User: The target is an archaeal Halobacterial output domain-containing protein: MEADELQEMLEANGELMVAVADFDQPLELHLHDAEIDEESVRLELTDGVLTFEIDAVTGAWQHTHSLADLGLE

The starting binder is a nanobody, numbered sequentially along its chain: EVQLVESGGGLVQPGRSLTLSCAASGFTVRFNGMGWYRQAPGKQRELVAAIHRTIIYYADSVKGRFTISRDNAKNSIYLQMNSLRPEDTALYYCAKTERRYSLIYREENYKYWGQGTQVTVSS

Computed backbone of the complex, before any changes:
């Protein structure tokens, strides 16, 4: 995935779900906790920083809420 | 059988450097989550650094001073510790995640642990 595309998606949504190779769970990126450059992503966690390559990103999608989650059904 | 053997601990003065080594057997370090944990007396064990392929984690307390690395040919990981401080004093453990595809920053994913090597930083 291209760094500019990932950054644009993150800015547009404020948060983004990202699948990273060799992890069995997606990561949640928040605009204020993630730094994306051309080659890597630096993600601030509670006690430390996780760094992974842009090439390790296998998918990205919006974190969406169902109507049930929002109490509208 | 998975085995992890740490070495390289010792007594050093503040500001000095030390390299820890962890020799692994029973699996290949290349494709597995590996981490360095430390525990000081009276404190909870904490993740210092972890690596899985090119994915790397550093605790805020050591970022910029410590470097985790891997030598696939020797089936080993290392922790280069620079600018050591008294608060780095702890028993340092090498650990491996239970499964290859686990989040490396979650302690509950680590099943295999070495015996630890002591690092003491004092004047």
């Amino acid at each position: 995935m291209e760094a500019d595309e990932l950054q644009e998606m993150l800015e547009a949504n404020g948060e983004l779900m990202v699948a990273v190779a060799d992890f069995d769970q997606p990561l949640e990126l928040h605009l204020h906790d993630a730094e994306i450059d051309e080659e890597s992503v630096r993600l601030e966690l509670t006690d430390g920083v996780l760094t992974f390559e842009i090439d390790a990103v296998t998918g990205a999608w919006q974190h969406t809420h169902s109507l049930a989650d929002l109490g509208l059904e | 059988e998975v085995q992890l053997v740490e070495s390289g601990g010792g007594l050093v003065q503040p500001g000095r450097s030390l390299t820890l080594s962890c020799a692994a057997s029973g699996f290949t370090v290349r494709f597995n989550g590996m981490g360095w944990y430390r525990q000081a007396p009276g404190k909870q064990r904490e993740l210092v650094a972890a690596i899985h392929r090119t994915i790397i984690y550093y605790a805020d307390s050591v970022k910029g001073r410590f470097t985790i690395s891997r030598d696939n040919a020797k089936n080993s990981i290392y922790l280069q510790m620079n600018s050591l401080r008294p608060e780095d004093t702890a028993l340092y453990y090498c650990a491996k995640t239970e499964r290859r595809y686990s989040l490396i920053y979650r302690e509950e994913n680590y099943k295999y642990w070495g015996q630890g090597t002591q690092v003491t930083v004092s004047s």

Advisor: All structures and binding effects here are computed predictions, with no experimental measurements behind them.

User: What does Y105V do to the binder in the first round?

Advisor: It is predicted to weaken binding greatly. In the parent sequence, Y105 of CDR3 lies against the target's L27, L45 and L50, whereas with valine the model finds no reliable binding arrangement. A short, branched side chain probably cannot cover this leucine patch as a flat ring can. Y105 stays.

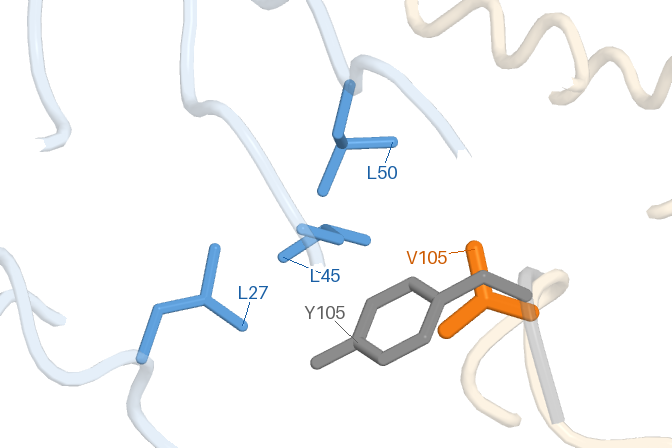
Y105V beside target L27, L45 and L50, with the old side chain gray, the new one orange and target residues blue. These views use one predicted model apiece and draw its polar contacts as dashes; the discussion ignores those that don't recur across predictions.

User: What about T54R with A59R, both in CDR2?

Advisor: The pair is predicted to be neutral and is not kept. R54 replaces threonine's hydrogen bond to target E53 with a salt bridge, perhaps an even trade. Position 59 only grazes target D47 and G48, as either alanine or arginine.

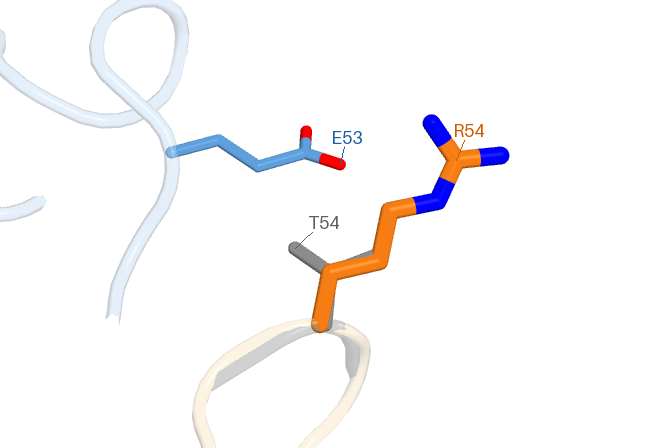
T54R beside target E53.

User: How do I56N and Y58V fare in the same loop?

Advisor: They score about level with the parent sequence, which stands. Before and after, binder positions 56 and 58 form backbone hydrogen bonds with target T51 and V49, respectively. This pairing with a target strand uses main-chain atoms, which may explain why such different side chains are tolerated.

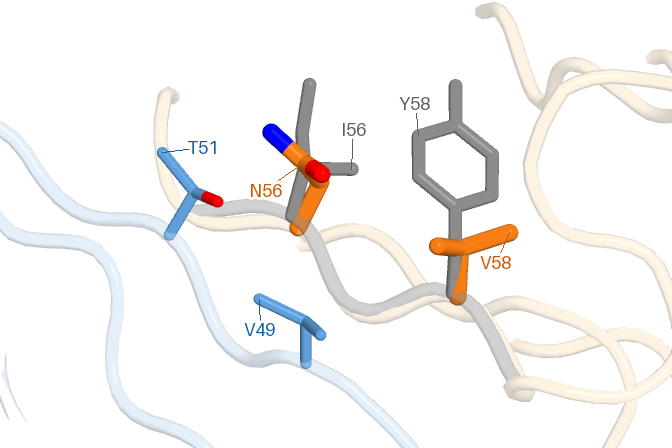
I56N and Y58V with target V49 and T51.

User: What if H52R, Y101N and Y105V come together?

Advisor: The calculation disfavors them, and none is adopted. In the parent sequence, H52 of CDR2 and Y101 of CDR3 both touch target D22, Y101 also meets target D24, and Y105 covers the leucines. The variant cannot be placed with confidence, so its contacts cannot show how the changes share the blame.

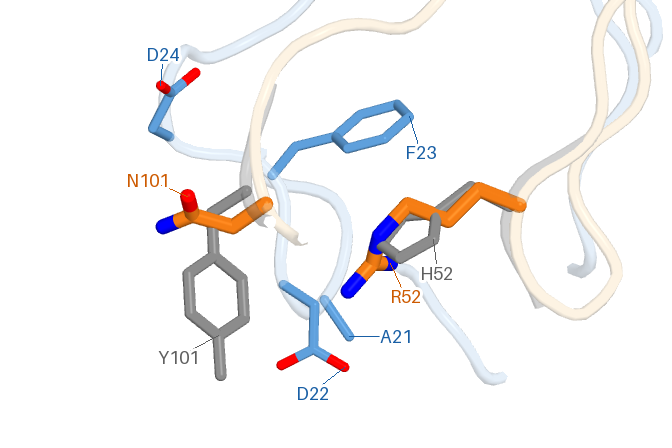
Y101N and H52R near target A21, D22, F23 and D24.

User: And H52R alone?

Advisor: It is predicted to be deleterious. Histidine rests against target D22, while arginine hardly reaches it, and binder T54 loses its hydrogen bond to target E53. A positive charge near aspartate looks attractive, but the long side chain seems to fit poorly here. H52 is retained.

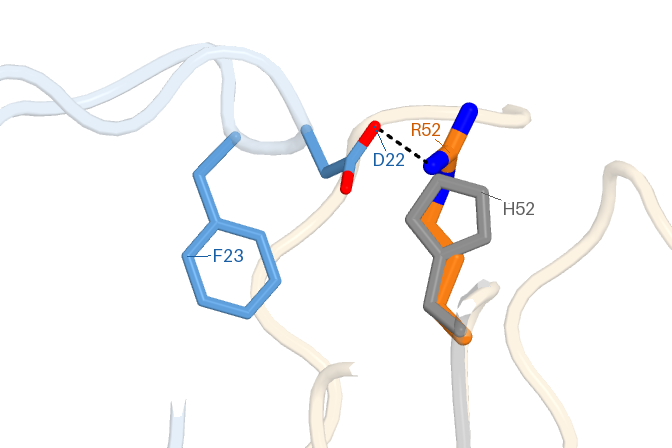
H52R with target D22 and F23.

User: What comes of R53G, R100K and S102Y?

Advisor: This variant scores far below the parent sequence and is dropped, with no dependable model of its complex. Glycine removes the CDR2 side chain that forms a salt bridge with target D22. In CDR3, the original R100 and S102 only skim the target, and a tyrosine might crowd that space. The round cannot separate these effects.

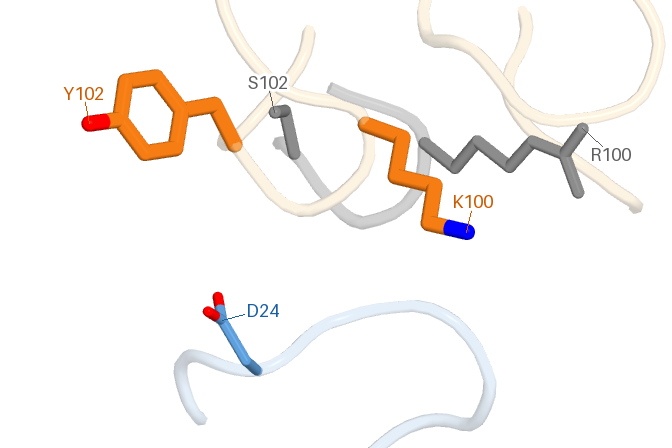
R100K and S102Y near target D24.

User: How does Y57E do in CDR2?

Advisor: It is much less likely to bind, by the model, so Y57 remains. The tyrosine lies against target L45 and G48 and hydrogen-bonds to the G48 backbone, while glutamate yields no trustworthy placement. Plausible causes are the lost ring and a new negative charge near target D47.

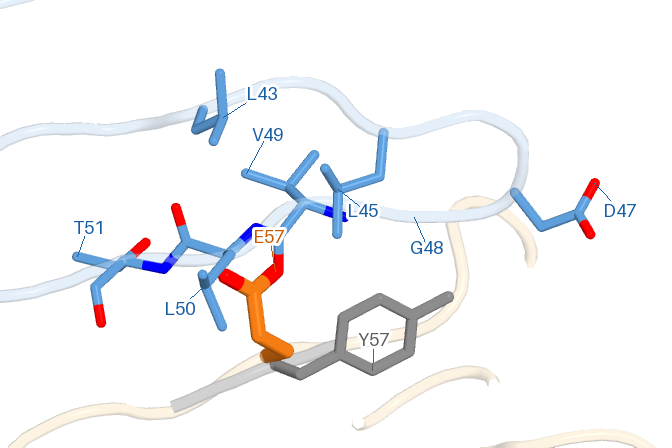
Y57E, overlaid on the parent sequence's pose, among target residues including L45, D47, G48 and L50.

User: What about T54H with Y105M?

Advisor: The pair is strongly disfavored and is left behind. It alters both the threonine that bonds to target E53 and the ring on the leucine patch, and the model no longer settles on a complex. Flexible methionine may be a poor substitute for a ring despite being hydrophobic, though T54H could also be responsible.

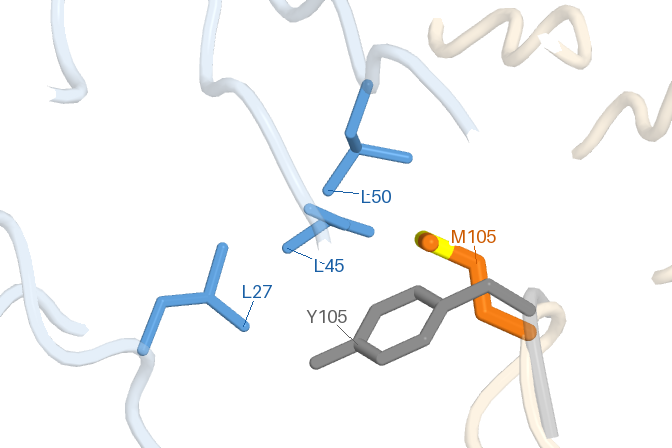
Y105M, overlaid on the parent sequence's pose, with target L27, L45 and L50.

User: What happens with Y57F and I104V?

Advisor: Together they are predicted to weaken binding, and the parent sequence stands. F57 still meets target L45 and G48 and adds D47, but loses the hydrogen bond to G48. In CDR3, the shorter V104 keeps target F23 and gives up L50. Binder D60 also loses its packing against target D47, as does binder Y105 against target L27. Either change could carry the cost.

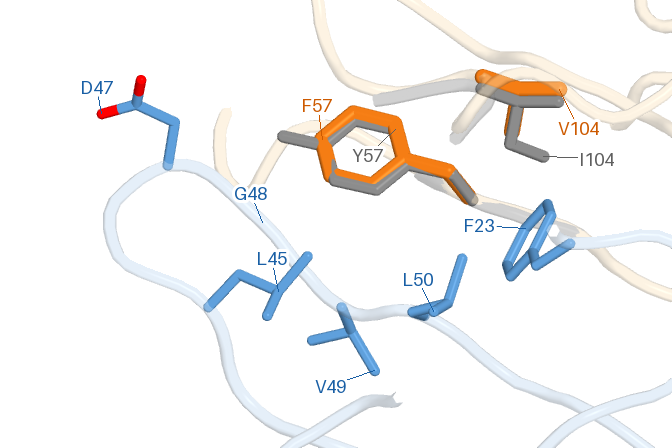
Y57F and I104V with target F23, L45, D47, G48, V49 and L50.

User: And I104L by itself?

Advisor: It scores below the parent sequence, so I104 stays. Isoleucine touches both F23 and L50 of the target, whereas leucine reaches only F23. The two side chains are the same size, which suggests that the position of the branch matters.

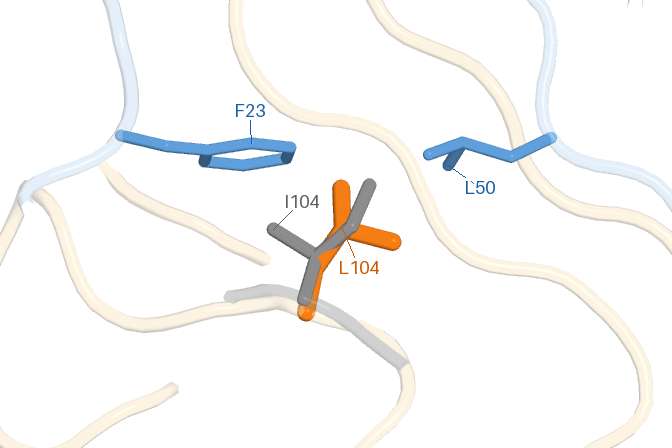
I104L with target F23 and L50.

User: How about I55V with R100K?

Advisor: Predicted binding is essentially unchanged, and neither is carried forward. In CDR2, V55 keeps isoleucine's hydrophobic contacts with target F23, L50 and F52 and adds D22, although binder T54 loses its hydrogen bond to target E53. K100, like arginine, only brushes target D22.

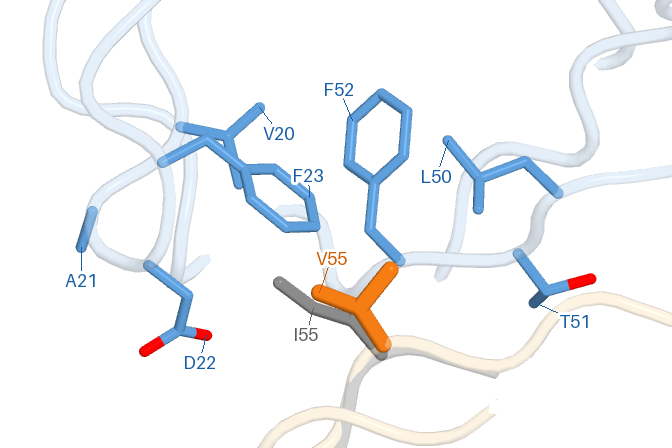
I55V among target residues including D22, F23, L50 and F52.

User: What do R30E and I56T do?

Advisor: They are predicted to strengthen binding, and both enter the parent sequence. Position 30 in CDR1 makes no lasting contact with the target as either residue, and T56 keeps the backbone hydrogen bond to target T51. The contacts do not explain the gain.

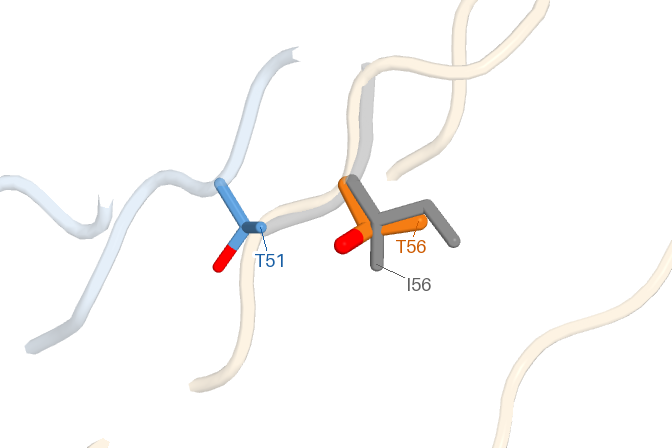
I56T beside target T51.

User: On that background, what about H52L, R53S and Y105H?

Advisor: The calculation favors this set, which becomes the new parent sequence. L52 keeps target D22 and adds F23, a natural partner for leucine. S53 exchanges the salt bridge with target D22 for a hydrogen bond. H105 retains only L45 of the target's leucine patch, binder Y57 loses its hydrogen bond to target G48, and binder Y101 no longer presses against target D24. The new hydrophobic contact may outweigh these losses while histidine still supplies a flat ring, but no single change can be credited.

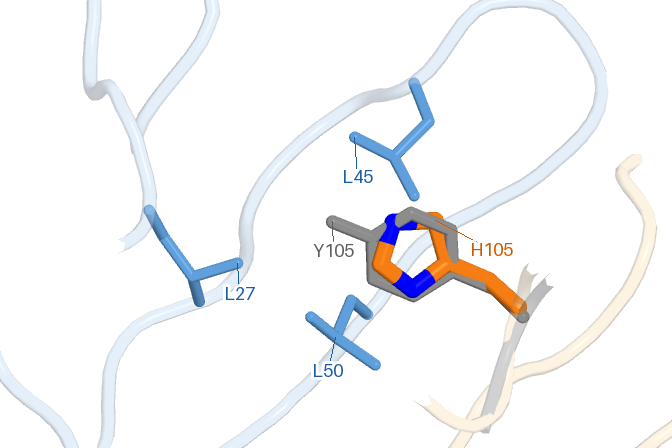
Y105H with target L27, L45 and L50.

User: What is the effect of I104W?

Advisor: It is predicted to be highly deleterious, and isoleucine is kept. Tryptophan still touches target F23 and L50, and binder I55 gains target V20. However, binder L52 and Y101 both lose target D22, and the hydrogen bond from binder T54 to target E53 disappears. The bulky ring appears to keep its own contacts by displacing its neighbors.

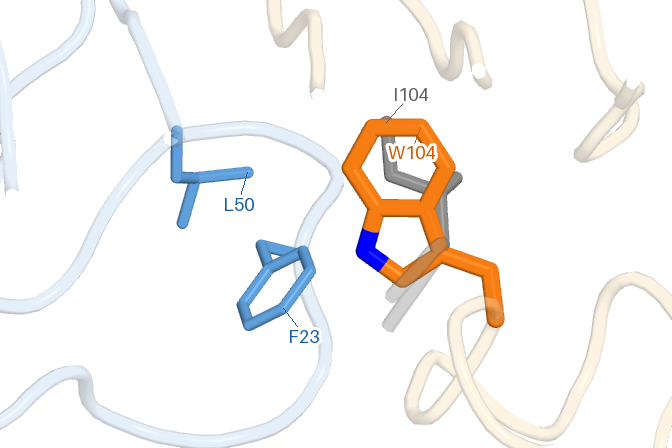
I104W with target F23 and L50.

User: How does Y101G fare?

Advisor: It scores above the parent sequence and is adopted. The tyrosine's contacts with target D22 and F23 vanish, but the backbone hydrogen bond to target D24 survives, and binder L103 now reaches target L27. Glycine's small size or flexibility may let CDR3 settle more closely on the target.

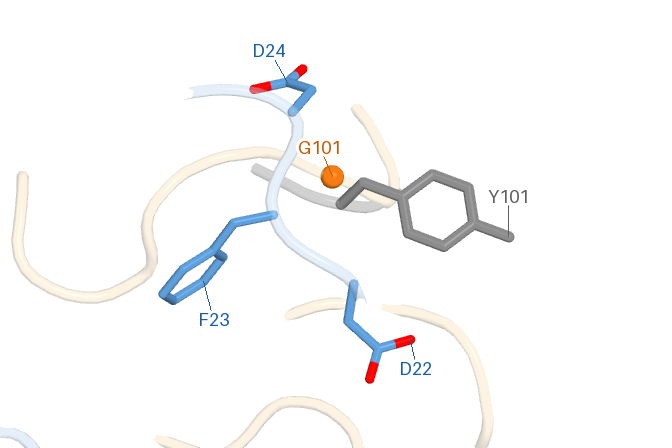
Y101G with target D22, F23 and D24.

User: And S53G with S102G?

Advisor: The pair is predicted to be neutral, leaving the parent sequence as it is. G53 gives up serine's hydrogen bond to target D22 and scarcely meets that residue, while position 102 remains at the fringe of target F23 and D24. That hydrogen bond may be worth little, or S102G may offset its loss.

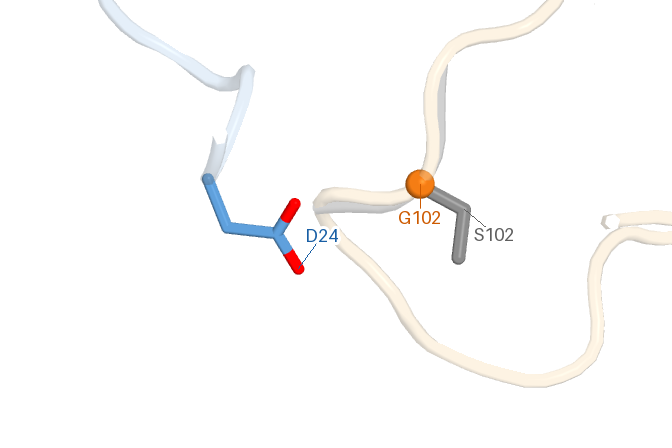
S102G near target D24.

User: Which design is best overall?

Advisor: The best is predicted to bind far more strongly than the starting nanobody, and its interface is modelled with confidence. It carries R30E, H52L, R53S, I56T, Y101G and Y105H.

Its sequence is: EVQLVESGGGLVQPGRSLTLSCAASGFTVEFNGMGWYRQAPGKQRELVAAILSTITYYADSVKGRFTISRDNAKNSIYLQMNSLRPEDTALYYCAKTERRGSLIHREENYKYWGQGTQVTVSS

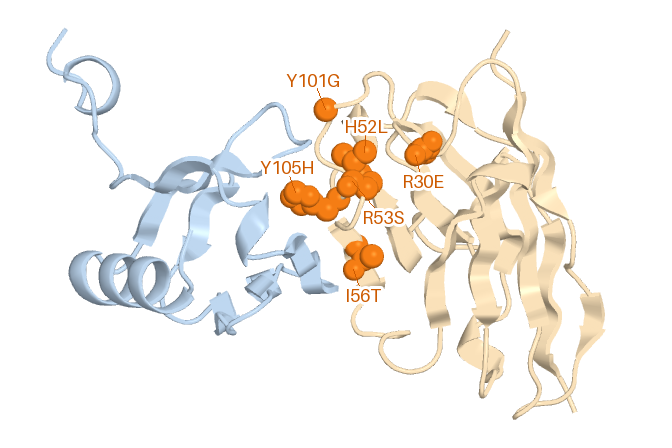
The whole final complex, with the target pale blue, the binder pale orange and side chains that differ from the start as orange spheres.

User: What does this target want from a binder?

Advisor: The predictions favor backbone pairing supported by closely fitted hydrophobic side chains. Binder positions 56, 58, 60 and 101 make main-chain hydrogen bonds to target T51, V49, D47 and D24, respectively. Side chains can vary at 56 and 58, and glycine is favored over tyrosine at 101.

The target's F23 gathers binder L52, I55, L103 and I104, with both isoleucines also reaching target L50. Valine appears acceptable at 55, but 104 prefers isoleucine to the alternatives tried. Rings seem to suit the positions facing target L45, with tyrosine at 57 and tyrosine or histidine at 105. Small polar residues at binder 53 and 54 suffice for target D22 and E53, and salt bridges there show no clear advantage.

The calculations argue against arginine at 52, glutamate at 57, leucine or tryptophan at 104, and valine at 105. On this surface, they appear to reward fitting the shape more than adding bulk or opposite charge.